# Redesigning a nanobody against holo-[acyl-carrier-protein] synthase

Target, from *Vibrio cholerae* serotype O1: MIVGLGTDIAEIERVEKALARSGENFARRILTDSELEQFHASKQQGRFLAKRFAAKEAASKALGTGIAQGVTFHDFTISHDKLGKPLLILSGQAAELASQLQVENIHLSISDERHYAMATVILERR

Starting nanobody: QVQLQESGGGLVQAGGSLRLSCAASGSSITFIQTDWDRQAPGKQRELVATITLSGSTNYADSVKGRFTISRDNAKNTVYLQMNSLKPEDTAVYYCNAASGYIGGRKKHYWGQGTQVTVSS

Predicted structure:
């Protein structure tokens, strides 16, 4: 049973401009420590950050809160399986809310084009 | 991996009290939710009490006012204080917990259960 759905679209140029203006402080606001290591190794840091931003916004919308009410960007971590499929890790307030909604499985898809990154999150319970 | 171990069960007279403990072993891990469930013979497993990471608690109507769930973070242990016990409280009591979502799946941890028997 689907109990939440969220989508978000991020303009890569806007993320690049924010990164240029605020530097690593902007990235640290969005990324967890493990994601920051990957960010620093990325050859396309703006696109990397735009995809993570879209994914975390979509997840927070699926929860019904957005990045608000104790839900922060650091409650979400994007990982990948061996084939490069993005996987979502929830912790903190986001995980607590998902548990209260009886969520057992979280589905994440990320797509990007020249100018945009988008993400979709589905929350599933039994 | 992290394992949950229940303790504190036993035989008690109606009207008596018991304190159950659920201790986590292995690596230190933060639980977003810990529950006490119970299962009486021939009956379905039912939720008894819940405590969340934020400290919110919930109780089944059948135990409200008699049971109290609490957590000691220093010992990584969750307790169920059971007062005014009734024969109907006789069951195997299980603790179970969730640590969050890894790879898009809720991570569950279960204990083996502890027997509580309330005699008249």
């Amino acid at each position: 049973m689907i109990v939440g759905l969220g989508t978000d679209i991020a303009e890569i140029e806007r993320v690049e401009k924010a990164l240029a203006r605020s530097g690593e402080n902007f990235a640290r606001r969005i990324l967890t420590d493990s994601e920051l290591e990957q960010f620093h190794a990325s050859k396309q840091q703006g696109r990397f950050l735009a995809k993570r931003f879209a994914a975390k916004e979509a997840a927070s919308k699926a929860l019904g809160t957005g990045i608000a009410q104790g839900v922060t960007f650091h409650d979400f971590t994007i990982s990948h399986d061996k084939l490069g499929k993005p996987l979502l890790i929830l912790s903190g307030q986001a995980a607590e809310l998902a548990s209260q909604l009886q969520v057992e499985n979280i589905h994440l898809s990320i797509s990007d084009e020249r100018h945009y990154a988008m993400a979709t999150v589905i929350l599933e319970r039994r | 991996q992290v394992q949950l171990q229940e303790s504190g069960g036993g035989l008690v007279q109606a009207g008596g009290s018991l304190r159950l403990s659920c201790a986590a072993s292995g690596s230190s891990i933060t639980f977003i939710q810990t529950d006490w469930d119970r299962q009486a013979p021939g009956k379905q497993r039912e939720l008894v009490a819940t405590i969340t990471l934020s400290g919110s608690t919930n109780y089944a109507d059948s135990v409200k006012g008699r049971f109290t769930i609490s957590r000691d973070n220093a010992k990584n242990t969750v307790y169920l204080q059971m007062n005014s016990l009734k024969p109907e409280d006789t069951a195997v009591y299980y603790c179970n917990a969730a640590s969050g979502y890894i790879g898009g799946r809720k991570k569950h941890y279960w204990g083996q259960g502890t027997q509580v028997t309330v005699s008249s």

The site on the target spanned a helix (A95 to Q100), strand segments (K85 to L90, E104 to I106) and the loop residues Q102, V103 and R126. The nanobody's CDR1 and CDR2 met the helix, while CDR3 paired with the strands.

All structures and outcomes here were computed, not measured, and real binding may differ. Numbering is sequential along each chain. Every substitution is in the nanobody and was made on the baseline, the best design up to that point.

## Y101D+K106R

Against the baseline, Y101D+K106R was predicted to lose heavily on affinity. In CDR3, Y101 had packed against target L90, A95, A98, V103 and I106, while K106 had hydrogen-bonded to target S99. The variant could not be placed reliably. A charged aspartate probably suits that nonpolar pocket poorly, though K106R may have contributed.

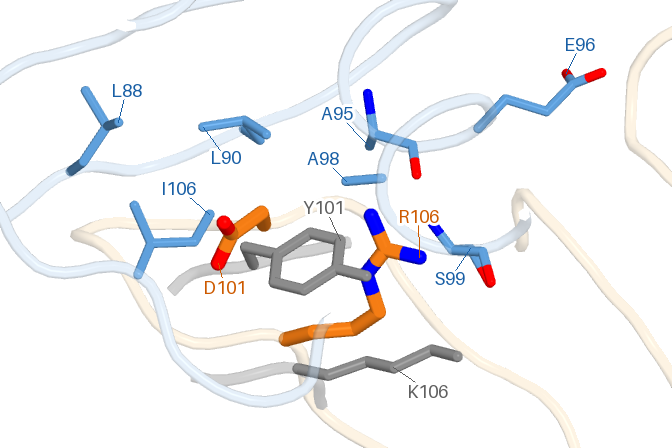
Y101D+K106R laid onto the earlier pose near target L90, A95, S99 and I106, with old side chains gray, new ones orange and target residues blue. Only one of the repeated predictions is pictured each time, with dashes for its possible hydrogen bonds; the text counts only contacts that most of the models share.

## A98N

Following A98N, the nanobody was expected to bind far more weakly. This CDR3 alanine had no stable contact with the target, and the asparagine variant had no dependable pose, so contacts could not explain the loss.

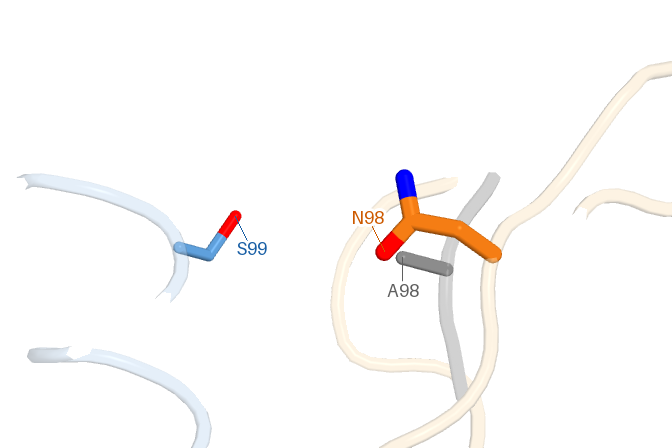
A98N beside target S99.

## R105M

R105M was classed as strongly affinity-reducing in the prediction. Both side chains at this CDR3 position only grazed target E104 and N105. Losing a positive charge near a glutamate may have mattered, but the contacts showed no clear cause.

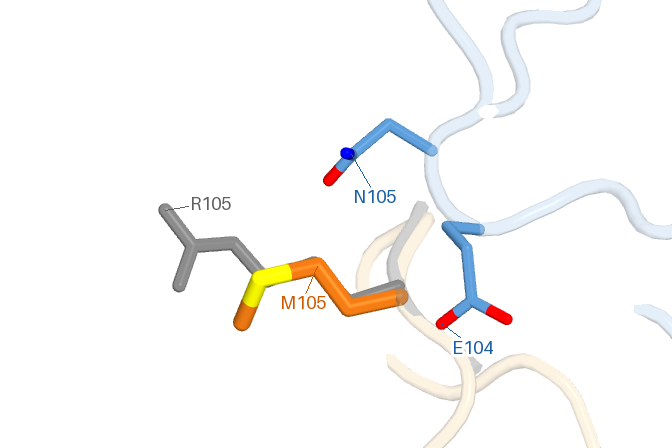
R105M beside target E104 and N105.

## L53N

When L53N was introduced, predicted binding held about steady. Leucine and asparagine alike only brushed target E96, suggesting that this CDR2 side chain mattered little. The baseline stayed unchanged.

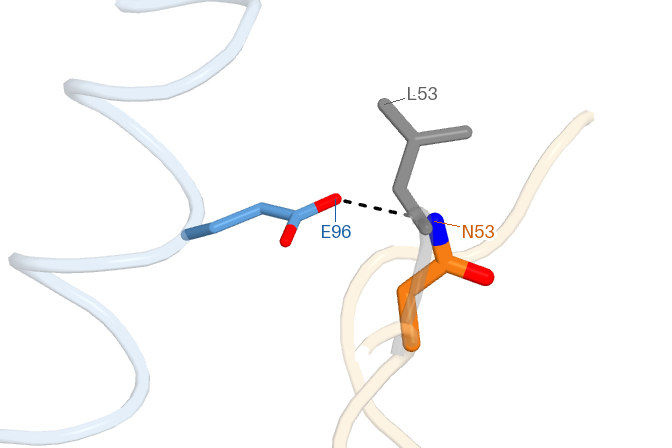
L53N beside target E96.

## S54K

The S54K variant lost badly to the baseline on predicted affinity. In CDR2, S54 had hydrogen-bonded to target E96 through both backbone and side chain. Lysine merely rested against the glutamate, forming no salt bridge, and nanobody K106 lost its bond to target S99. Opposite charge apparently did not make up for the missing bonds.

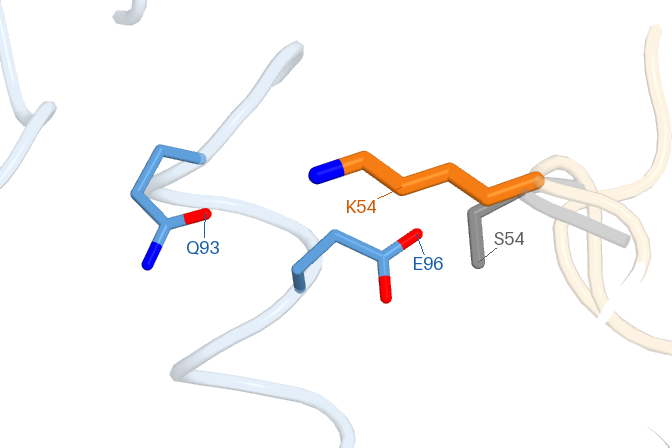
S54K near target Q93 and E96, with the old binder laid onto the new pose.

## S56N

After S56N, the nanobody was predicted to bind more strongly, and this became the baseline. The CDR2 serine had made no lasting contact, whereas the longer asparagine just reached target E96 and Q100. A polar amide plausibly suits those neighbors, but so light a touch is a thin explanation.

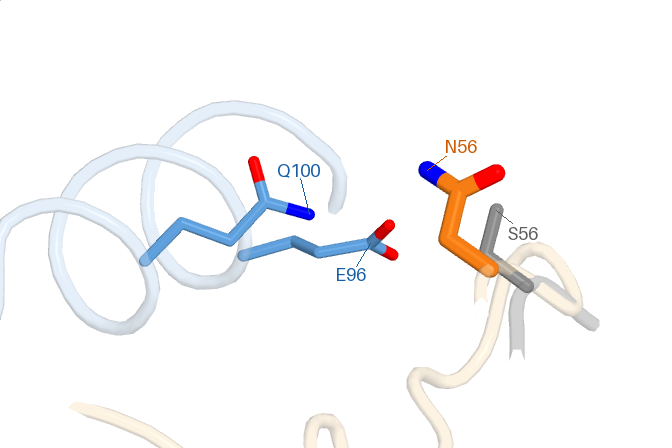
S56N beside target E96 and Q100.

## I32V

The prediction classed I32V as sharply affinity-reducing. In CDR1, I32 had packed against target A95. Valine touched both A95 and S99, but nanobody T52 lost its packing on target E96. The shorter side chain may have changed how the loops sat on the helix.

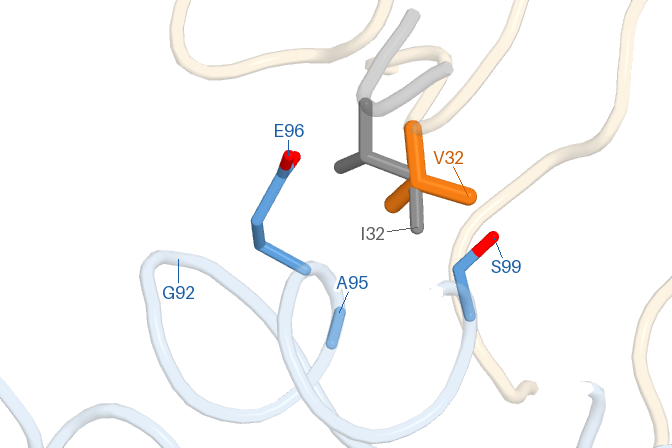
I32V near target A95, E96 and S99.

## A98N+K106A

With A98N+K106A introduced, predicted binding improved, and both were carried forward. Nanobody A106 kept the backbone pairing with target E104 but gave up lysine's hydrogen bond to target S99, which N98 now bonded instead. Nanobody I32 and Y101 also gained packing on that serine.

Since A98N had fared badly with K106 present, the two side chains may have competed for the same spot. K106A was never tested alone.

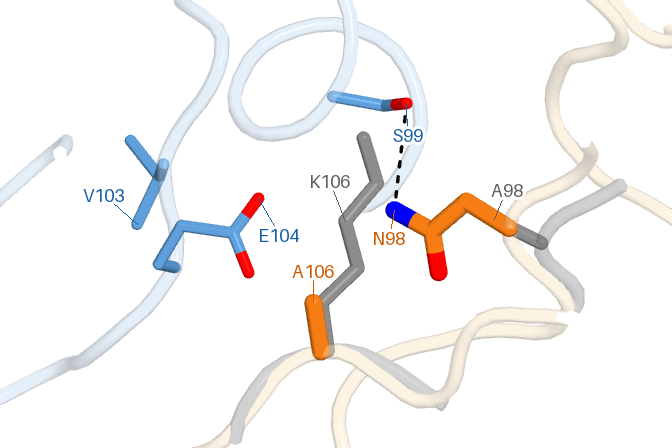
A98N+K106A near target S99, V103 and E104.

## H108R

Against the baseline, H108R won on predicted affinity and was kept. The CDR3 histidine had hydrogen-bonded to target E104, and arginine made this a salt bridge. It also packed against target R126 despite their like charges. Nanobody D35 gained a salt bridge to R126, perhaps easing that repulsion, and a hydrogen bond to target Q102.

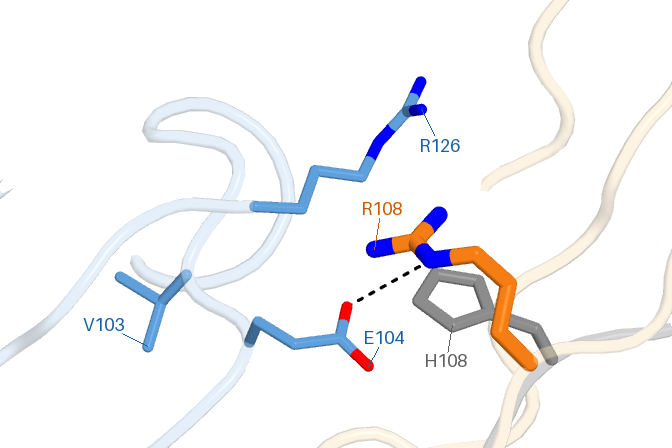
H108R near target V103, E104 and R126.

## G104N+K107Q

Following G104N+K107Q, binding was expected to be stronger, and both CDR3 substitutions joined the baseline. Nanobody G104 had paired with target L88 and I106 through its backbone. Asparagine kept that pairing, added hydrogen bonds to the backbone of target P86 and L88, and packed on target L87 and I106. Neither residue at nanobody position 107 made steady contact, so G104N is the likelier contributor, though it was not isolated.

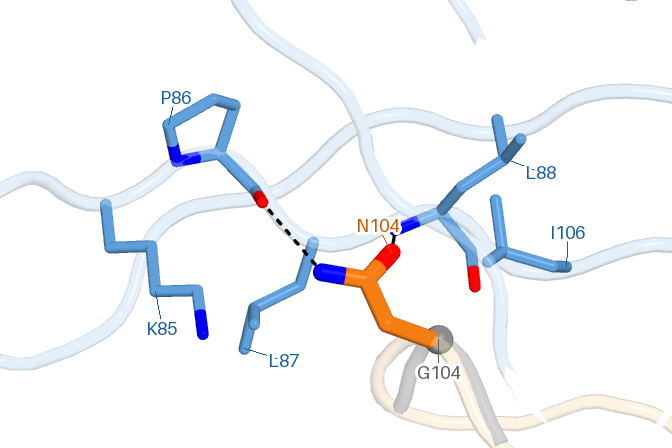
G104N near target P86, L87, L88 and I106.

## I32N+L53N

I32N+L53N was computed to be affinity-reducing. N32 still packed on target A95 but no longer on S99, which also lost a hydrogen bond from nanobody Q33 and packing from Y101. N53 again only skimmed target E96. Because L53N had been neutral on an earlier baseline, losing the isoleucine was the more probable cause.

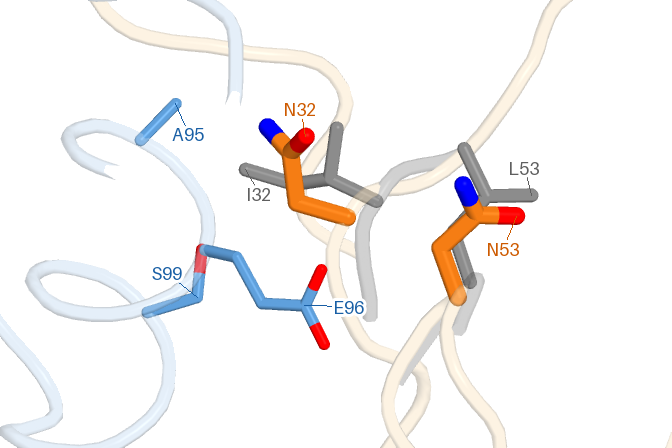
I32N+L53N near target A95, E96 and S99.

## N56S+R108H

When N56S+R108H restored two starting residues, predicted binding declined steeply. Nanobody position 56 lightly touched target Q100 either way. Histidine turned the salt bridge with target E104 back into a hydrogen bond, and nanobody D35 lost its links to target Q102 and R126. This agreed with the earlier single substitutions, though each reversal's share was unknown.

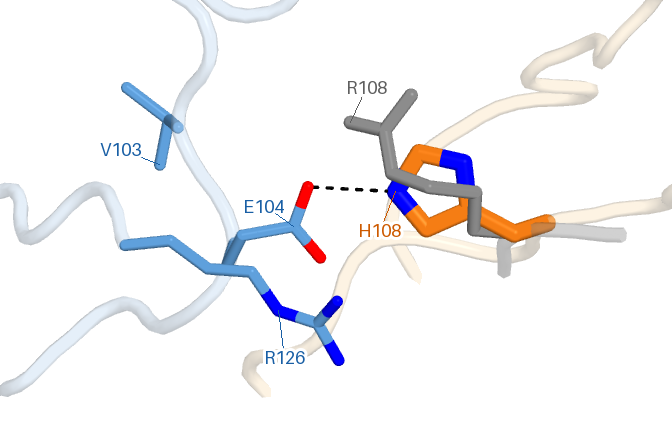
R108H near target V103, E104 and R126.

## T50S+S54R

The T50S+S54R variant roughly tied the baseline on predicted affinity and was not kept. In CDR2, S50 gave up threonine's faint contact with target Q102. R54 replaced serine's hydrogen bonds with a salt bridge to target E96 and a hydrogen bond to target Q93, while nanobody N56 gained a bond to E96. Unlike lysine earlier, arginine seemed to repay the lost bonds, although the surrounding sequence also differed.

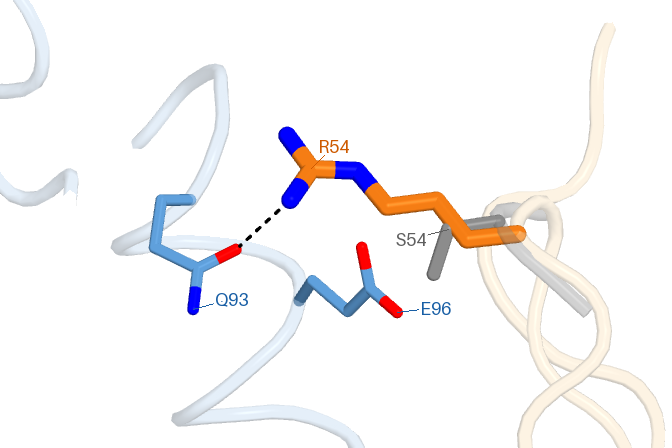
S54R near target Q93 and E96.

## A106H

After A106H, the nanobody was expected to bind much more weakly. The CDR3 alanine had packed on target E104 and paired with its backbone, while the histidine variant gave no trustworthy pose. Flexible lysine had fitted here before N98 arrived, so a rigid ring may have been too much beside that asparagine.

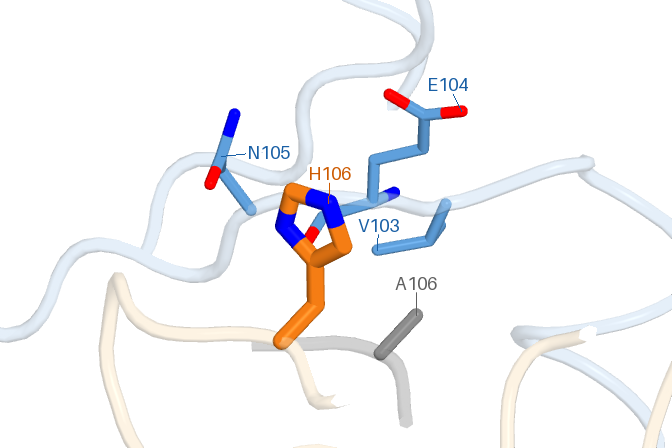
A106H near target V103, E104 and N105.

## I32S+I102M

I32S+I102M was classed as strongly affinity-reducing in the model. S32 traded packing on target A95 and S99 for a hydrogen bond to S99, and nanobody Q33 lost one to that serine. In CDR3, M102 grazed target L88 and I89 just as isoleucine had. The result fitted a need for nonpolar bulk at nanobody position 32, though I102M could not be cleared.

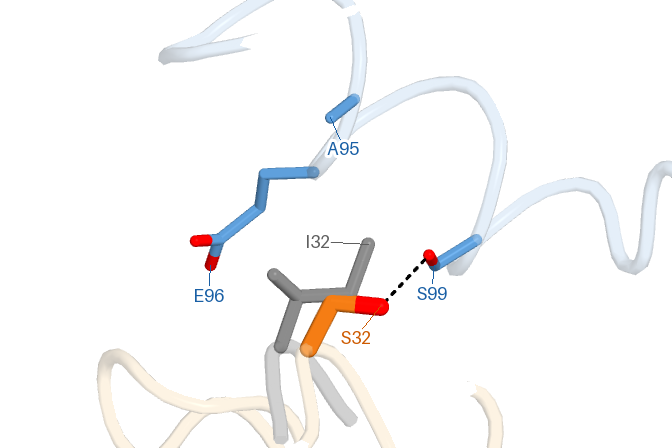
I32S near target A95, E96 and S99.

## Y101N+N104S

When Y101N+N104S was introduced, predicted binding fell sharply, and no reliable pose remained. Y101 had filled its pocket and hydrogen-bonded to the backbone of target A98, S99 and V103, while N104 had bonded to that of target P86 and L88. Both shorter replacements probably fell short of those partners, but their effects could not be separated.

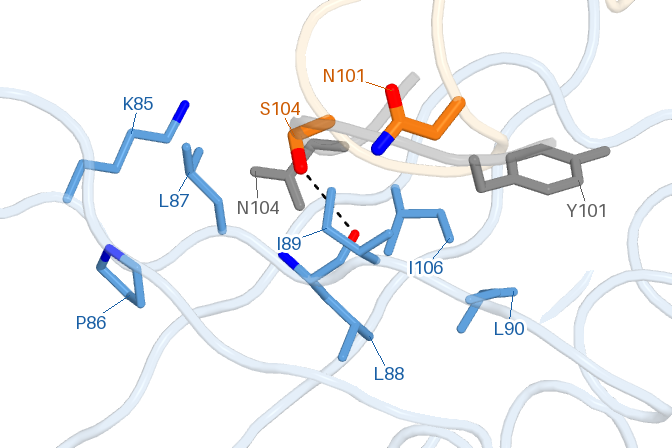
Y101N+N104S near target P86, L88, L90 and I106.

## What this target wants from a binder

The best design carried S56N+A98N+G104N+K106A+K107Q+H108R. It had a confidently modelled interface and was predicted to bind far better than the starting nanobody.

Final nanobody: QVQLQESGGGLVQAGGSLRLSCAASGSSITFIQTDWDRQAPGKQRELVATITLSGNTNYADSVKGRFTISRDNAKNTVYLQMNSLKPEDTAVYYCNANSGYIGNRAQRYWGQGTQVTVSS

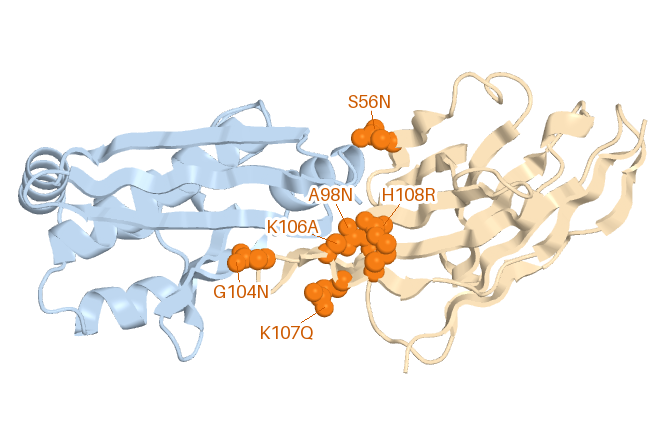
The final complex, with the target pale blue, the nanobody pale orange and side chains that differ from the start as orange spheres.

The predictions favor a CDR3 that pairs its backbone with target L88, L90, E104 and I106. On the nanobody, they favor tyrosine at 101 to fill the pocket between helix and strands, asparagine at 104 to bond with target backbone, and asparagine at 98 together with a small alanine at 106. Arginine is preferred at 105 and at 108, where it pairs with target E104 while nanobody D35 and D37 meet target R126.

Along the target helix, they favor nanobody isoleucine at 32, asparagine at 56, and a residue at 54 that bonds to target E96, such as serine or possibly arginine.

The nanobody changes they disfavor are smaller or polar residues at 32, small polar replacements for Y101, lysine at 54, methionine at 105, histidine at 106, and N98 alongside K106.